# A nanobody against a Hyphomicrobiales response regulator

Target response regulator: MNVRVLIVEDEFLIGLEISGQLADAGYAVVGPAPSVADALKLVSSPGCDMALLDVNLGSESSAPVAAALKARAIPFVVLSGYRERSLAGDFNGAEILGKPFRSADLLVACKRCIEGTADPR

Starting nanobody: QVQLVESGGGLVQPGGSLRLSCAASGSSISFDIMGWYRQAPGEQRESVASMLDDGRPFYADSVKGRFTISRDNAKNTVALQMNSLKPEDTAVYYCHAVRIRRGFATNYWGQGTQVTVSS

Predicted complex (target, then binder):
Amino acid sequence: MNVRVLIVEDEFLIGLEISGQLADAGYAVVGPAPSVADALKLVSSPGCDMALLDVNLGSESSAPVAAALKARAIPFVVLSGYRERSLAGDFNGAEILGKPFRSADLLVACKRCIEGTADPR
Amino acid sequence: QVQLVESGGGLVQPGGSLRLSCAASGSSISFDIMGWYRQAPGEQRESVASMLDDGRPFYADSVKGRFTISRDNAKNTVALQMNSLKPEDTAVYYCHAVRIRRGFATNYWGQGTQVTVSS
């Protein structure tokens, strides 16, 4: 069974590009989910083995999704428009992938996330 | 087995127009998203335009105002009208479709059609 990756991203074309890149690499794609409400539904069913989580989904924060993922011990990578030293709360400790990113960097981040190779920070 | 078949590519001069067409065959599967991607040599594949089954279109900034996407859900077809073509539009254009079931997205790709914009 392919590793299931949930995409939480409100920018439609970015979500589609990520979906295609992950599918080409052999991942099963869940979503993309453009809102907290949609993402929480997908975390419950069908679920995922990891997630790619944009910090902001339009006017709302994806922090509640991060909290739900942590509660289920599901690892995730944060997608950010800028590298942030001050990511805090439910995002704390997650790997950050800066936008814009190349597909190679996305795939490295996914592999690292799934393998559970987290460096203490 | 679903197959996406593109047509309409070719060689055109700068400022010219082309219309790409894509039809899904092999089954009456409906798609949540249909659209177009392109890839130039040495570049990553990038989205050009996509359309939801409710008719909402999305365009890459580089093509806004020049390209128009349309689709016919009953026929499972999508088209891309490309006007005011520039040399940087030169690429292989791929038809793309997405079906979402139970939260899982399945991506379908065509084999691609070459568009070359050159004098």

The site spans the target's helical stretch from Phe12 to Asp24, strand residues Arg4 and Ala28 to Val30, and nearby loops. Numbering is sequential along each chain, without an antibody scheme, and all mutations are in the nanobody. Structures and binding changes alike are computed, not measured.

## CDR3 and the edge of CDR2

What happens with Phe104Thr, Ala105Tyr and Asn107His in CDR3?

Prediction: The variant scores far below the starting design, with no reliable pose. Phe104 had covered target Arg4, Ala28, Val30 and Pro46, Ala105 had paired backbones with target Val29, and Asn107 had hydrogen-bonded to target Ser19. No single mutation can be blamed.

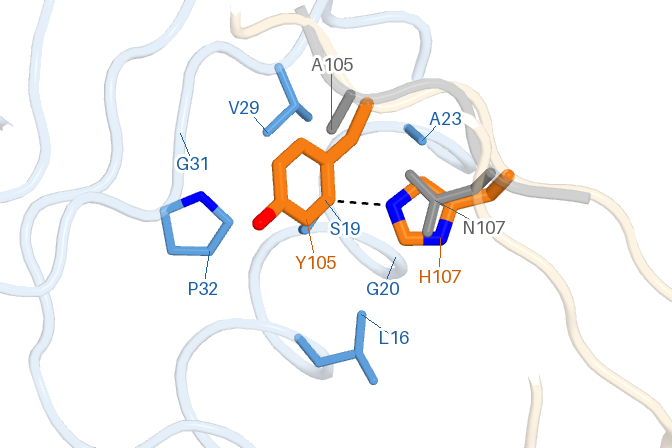
Ala105Tyr and Asn107His near target Ser19, Ala23 and Val29, with old side chains gray, new ones orange and target residues blue. Only one of the repeated predictions is pictured each time, with dashes for its possible hydrogen bonds; the text counts only contacts that most of the models share.

How does Ile100Tyr in CDR3 fare?

Prediction: It falls far behind, and its placement is uncertain. Ile100 only grazed target Gly31, so the contacts offer little explanation.

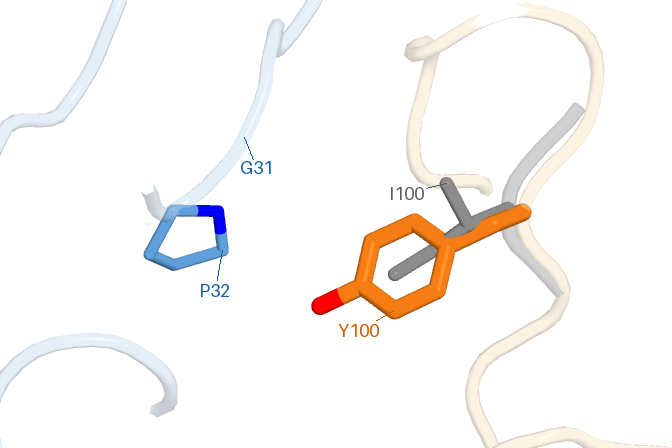
Ile100Tyr beside target Gly31 and Pro32.

And Ser50Asn in CDR2?

Prediction: The modelled interaction gets much weaker, with no dependable pose. Ser50 lightly touches target Phe12, Leu13 and Leu16, and a larger polar group may fit poorly against this hydrophobic patch.

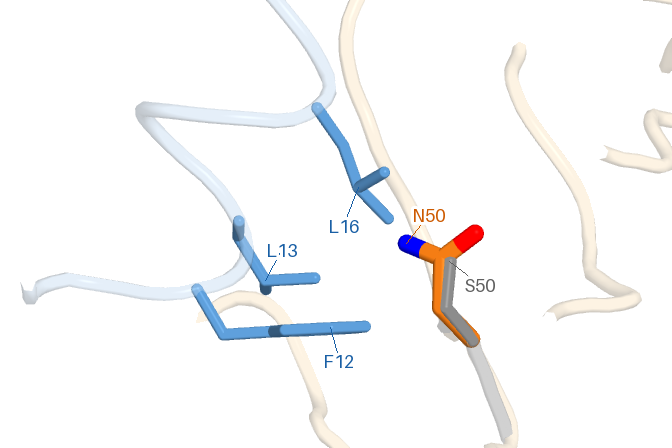
Ser50Asn, overlaid on the earlier pose, with target Phe12, Leu13 and Leu16.

## Across the CDR loops

What do Phe58Tyr in CDR2 and Ile100Tyr and Phe104Tyr in CDR3 do together?

Prediction: The variant comes out ahead and becomes the running best. Tyr58 still lies against target Phe12 and Leu13, Tyr104 keeps the phenylalanine's partners, and Tyr100 now rests on target Pro32. Tyrosine preserves an aromatic face while adding a hydroxyl, but credit cannot be divided. Ile100Tyr lost heavily alone, so context seems to matter.

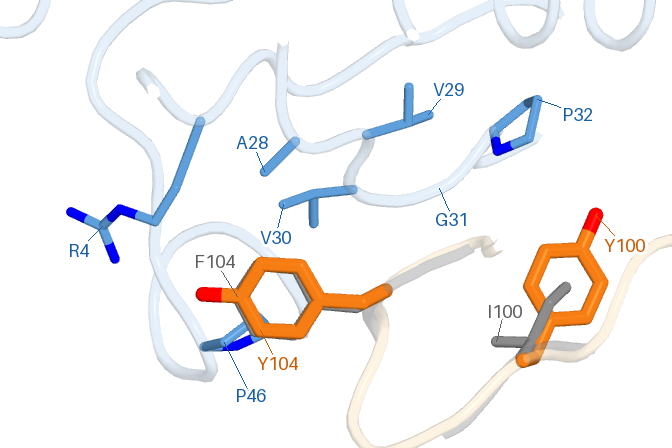
Phe104Tyr and Ile100Tyr with target Arg4, Val30, Pro32 and Pro46.

What about Ser50Ile, Tyr58Leu and Tyr59Met in CDR2?

Prediction: This ranks far lower, without a convincing pose. All three original residues touched target Leu13, though only Tyr58 packed firmly. Losing its ring or crowding position 50 could be responsible.

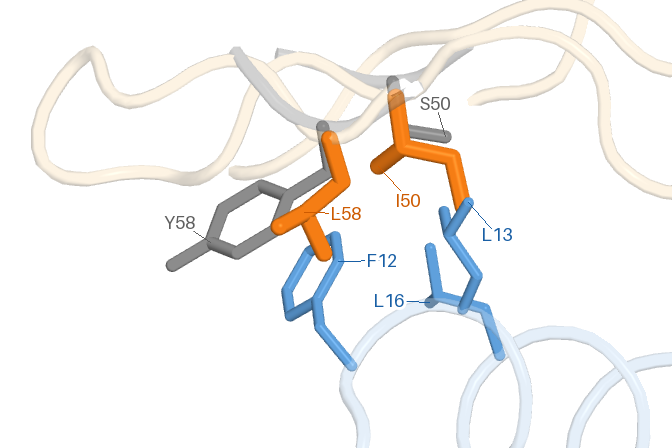
Tyr58Leu and Ser50Ile, overlaid on the earlier pose, with target Phe12, Leu13 and Leu16.

What does Ala105Phe do in CDR3?

Prediction: It scores far below the running best and cannot be placed reliably. Ala105 nestles against target Val29 and hydrogen-bonds to it, backbone to backbone. Such close pairing probably leaves no room for a ring.

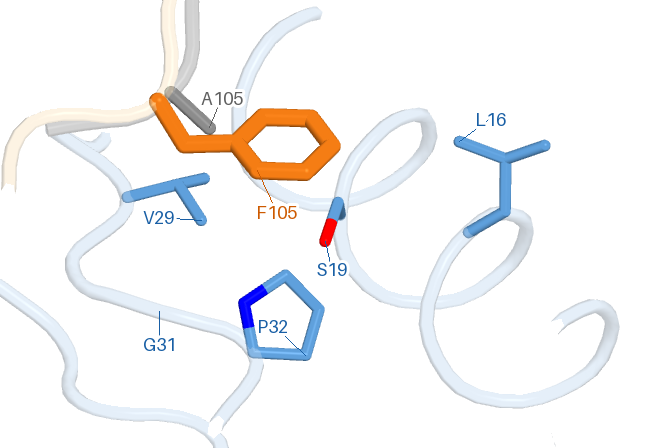
Ala105Phe near target Leu16, Ser19 and Val29.

How do Ser50Trp in CDR2 and Arg102Trp and Asn107Tyr in CDR3 perform?

Prediction: They come out far behind, with the pose unresolved. Ser50 and the nanobody's Arg102 made only light contact, while Asn107 bonded to target Ser19 and packed against target Ala23. Bulk at 50 or 107 is a plausible cause, though neither is isolated.

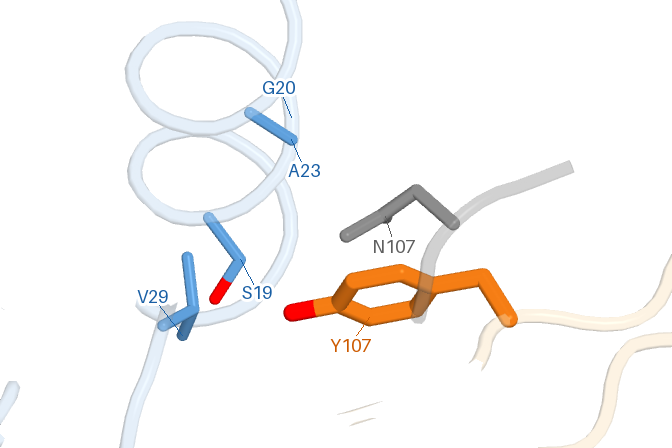
Asn107Tyr with target Ser19, Gly20, Ala23 and Val29.

What follows from Arg56Lys in CDR2?

Prediction: The variant ranks higher and is carried forward. Both side chains are positive, and neither contacts the target steadily. Elsewhere, framework Tyr37 loses a hydrogen bond to target Glu17's backbone, and Gln44 stops packing against target Arg102. These changes do not explain the gain.

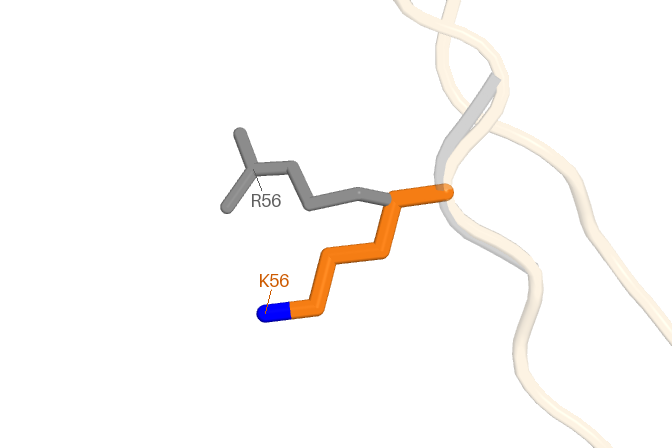
Arg56Lys, with no target residue close enough to draw.

What about Ile33Leu in CDR1 with Gly103Asn and Tyr104Phe in CDR3?

Prediction: The modelled interaction weakens sharply, leaving no trustworthy pose. Ile33 had packed against target Phe12 and Leu16, and Gly103 had paired backbones with target Gly31. Phenylalanine at 104 was compatible with the starting pose, so suspicion falls more on the altered branching at 33 or the lost glycine flexibility.

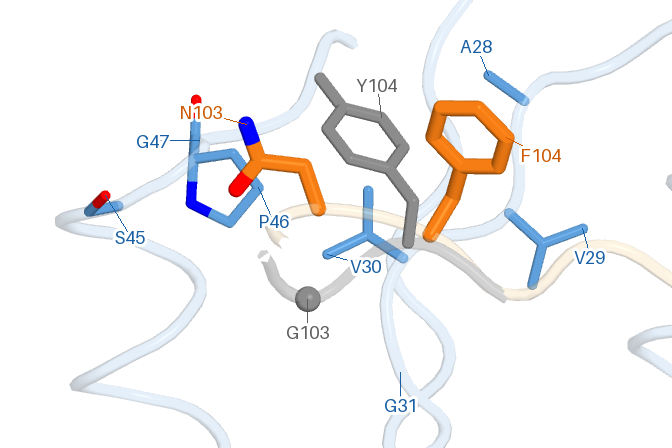
Tyr104Phe and Gly103Asn, overlaid on the earlier pose, near target Val30, Gly31 and Pro46.

## Around the target helix

What does Asn107His in CDR3 do alone?

Prediction: It scores far above the running best and replaces it. His107 keeps the hydrogen bond to target Ser19 and extends packing from target Ala23 to Ser19 and Gly20. Its compact polar ring probably lies well over these small helix residues. Gln44 also regains target Arg102, while Tyr100 loosens from target Pro32. The first variant's loss therefore more likely came from its other mutations.

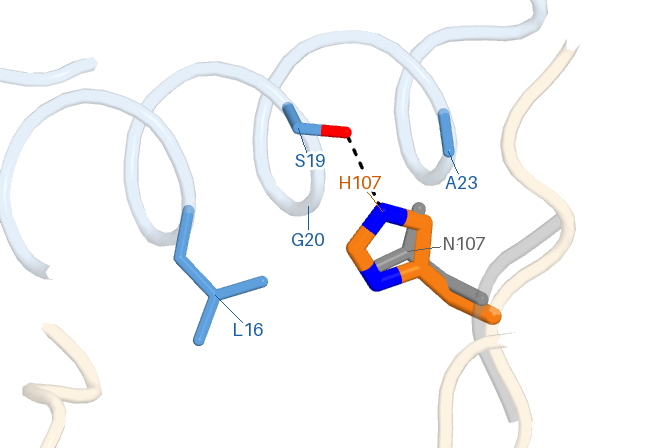
Asn107His with target Leu16, Ser19, Gly20 and Ala23.

How do Leu52Gly in CDR2 and Tyr100Phe and His107Phe in CDR3 fare?

Prediction: The variant ranks much lower, with no credible pose. Glycine removes the side chain that met target Phe12, and Phe107 cannot reproduce histidine's bond to target Ser19. Either might matter more than changing Tyr100, which only brushed the target.

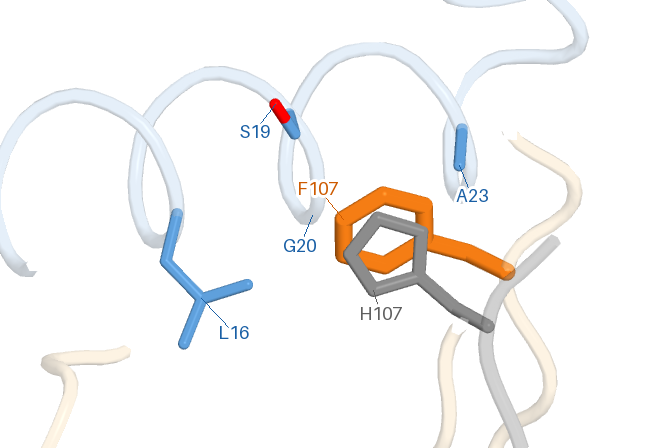
His107Phe with target Leu16, Ser19, Gly20 and Ala23.

## CDR3 position 104 and the target strands

What happens with Tyr104Leu?

Prediction: It comes out behind. Tyrosine spanned target Arg4, Ala28, Val30 and Pro46, whereas leucine holds only Val30. Framework Ser47 gains contact with target Leu13, but this apparently cannot replace the ring's coverage.

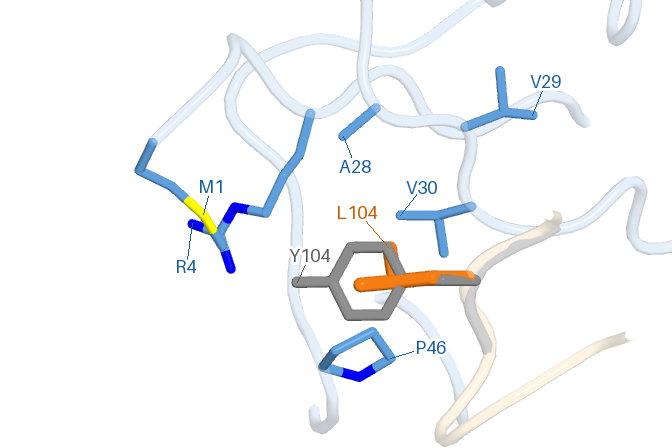
Tyr104Leu with target Arg4, Ala28, Val30 and Pro46.

And Tyr104Leu combined with Arg102Asp and His107Asn?

Prediction: This scores far below the running best. Leu104 packs only against target Arg4, and Asn107 keeps its bond to target Ser19 but covers less helix. Asp102 skims target Pro46, as arginine did. The two packing losses probably add up, and the charge reversal's effect is unknown.

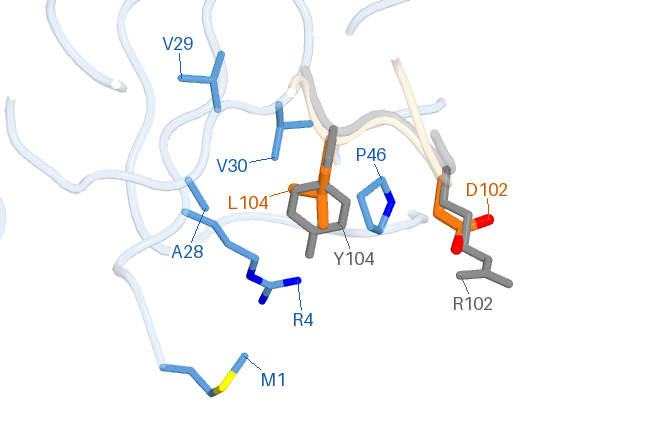
Tyr104Leu and Arg102Asp near target Arg4, Val30 and Pro46.

What about Ile33Leu, Leu52Ile and Tyr104Glu?

Prediction: The variant falls far behind and has no settled pose. Two residues that met target Phe12 change shape, and a charged chain replaces the ring at 104. Glutamate could in principle pair with target Arg4, but would probably cover the nonpolar surface poorly. The effects cannot be separated.

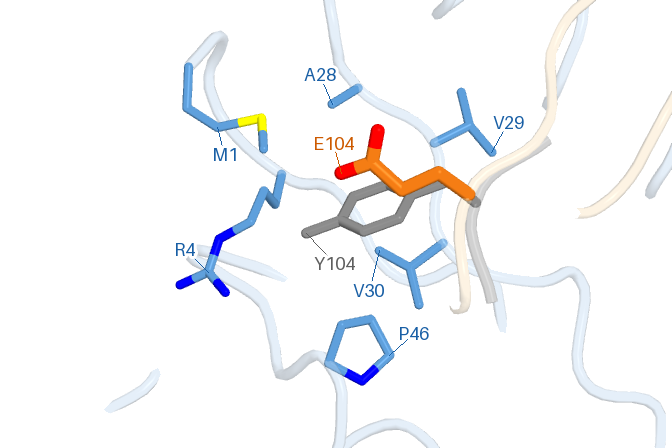
Tyr104Glu, overlaid on the earlier pose, with target Arg4, Val30 and Pro46.

What does Tyr104Thr do?

Prediction: The modelled interaction gets much weaker. Threonine only grazes target Ala28 and Val29. Gly103 loses its backbone bond to target Gly31, and Ala105 its packing against target Val29, although Tyr100 gains a bond to that glycine and Ser47 meets target Leu13. The ring may have helped seat the whole loop.

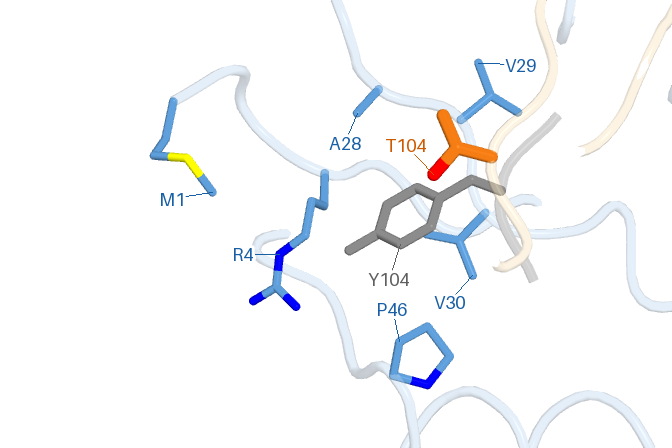
Tyr104Thr with target Arg4, Ala28, Val29 and Val30.

And Tyr104Trp?

Prediction: It ranks far lower. Tryptophan reaches the same target residues as tyrosine, so the contacts do not explain the drop. Its larger double ring may fit less comfortably.

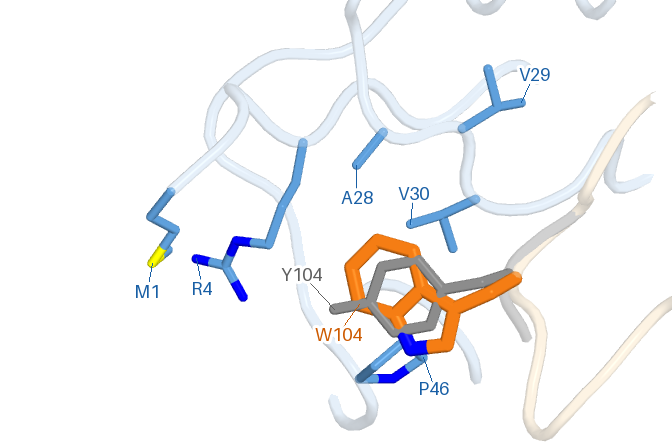
Tyr104Trp with target Arg4, Ala28, Val30 and Pro46.

## The rim of CDR3

How does the nanobody's Arg102Tyr fare?

Prediction: It scores about level, and the running best stays. Both side chains merely brush target Pro46, which suggests that positive charge is dispensable here.

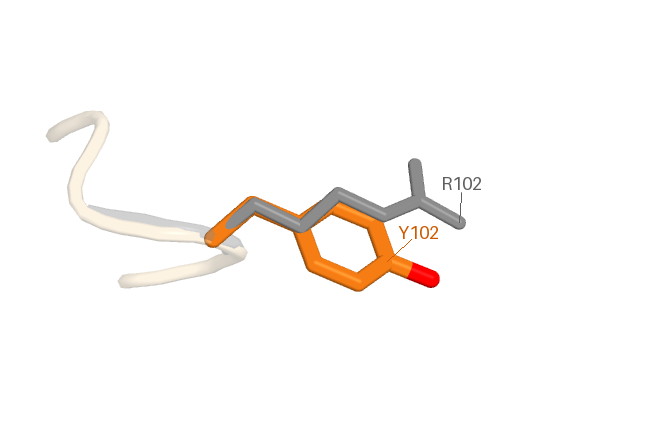
Arg102Tyr, with no target residue close enough to draw.

What happens with Tyr100Ile?

Prediction: The ranking is essentially unchanged, so Tyr100 remains. Tyrosine lightly touched target Gly31 and Pro32, while isoleucine makes no lasting contact. In this background the ring seems to add little.

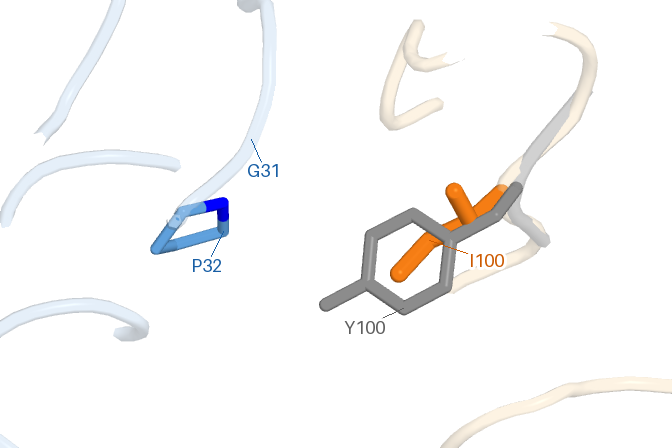
Tyr100Ile beside target Gly31 and Pro32.

## The interface as a whole

The best design carries Arg56Lys, Phe58Tyr, Ile100Tyr, Phe104Tyr and Asn107His. It ranks far above the start, with a confidently predicted interface.

Final nanobody: QVQLVESGGGLVQPGGSLRLSCAASGSSISFDIMGWYRQAPGEQRESVASMLDDGKPYYADSVKGRFTISRDNAKNTVALQMNSLKPEDTAVYYCHAVRYRRGYATHYWGQGTQVTVSS

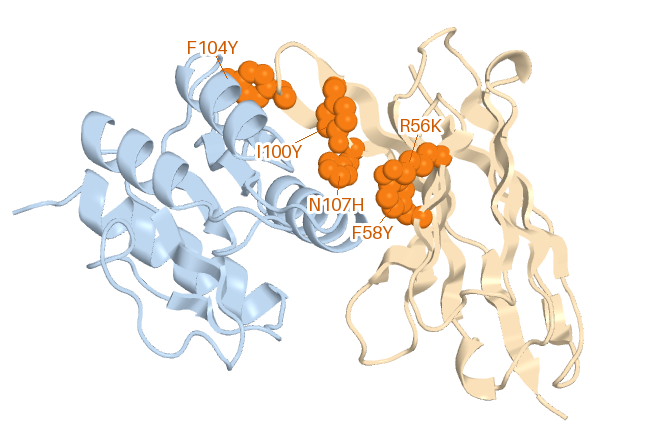
The final complex, with the target pale blue, the nanobody pale orange and mutated side chains as orange spheres.

The predictions favor a single aromatic ring at nanobody position 104, spanning target Arg4, Ala28, Val30 and Pro46, and histidine at 107, bonding to target Ser19 while covering the helix. They also favor keeping small Gly103 and Ala105 for backbone pairing with target Gly31 and Val29.

Ile33, Leu52 and Tyr58 supply nonpolar packing on the target's Phe12, Leu13 and Leu16 patch, although none was tested alone. Framework contacts, never mutated, complete the interface: Tyr37 and Ser47 meet target Glu17, Arg45 forms a salt bridge with target Asp24, and Gln44 bonds to target Ser103's backbone. Lysine at 56 is favored for unclear reasons, while 100 and 102 show some tolerance in the final background.

The predictions argue against enlarging Ser50 or Ala105, and against putting leucine, threonine or tryptophan in place of the ring at 104.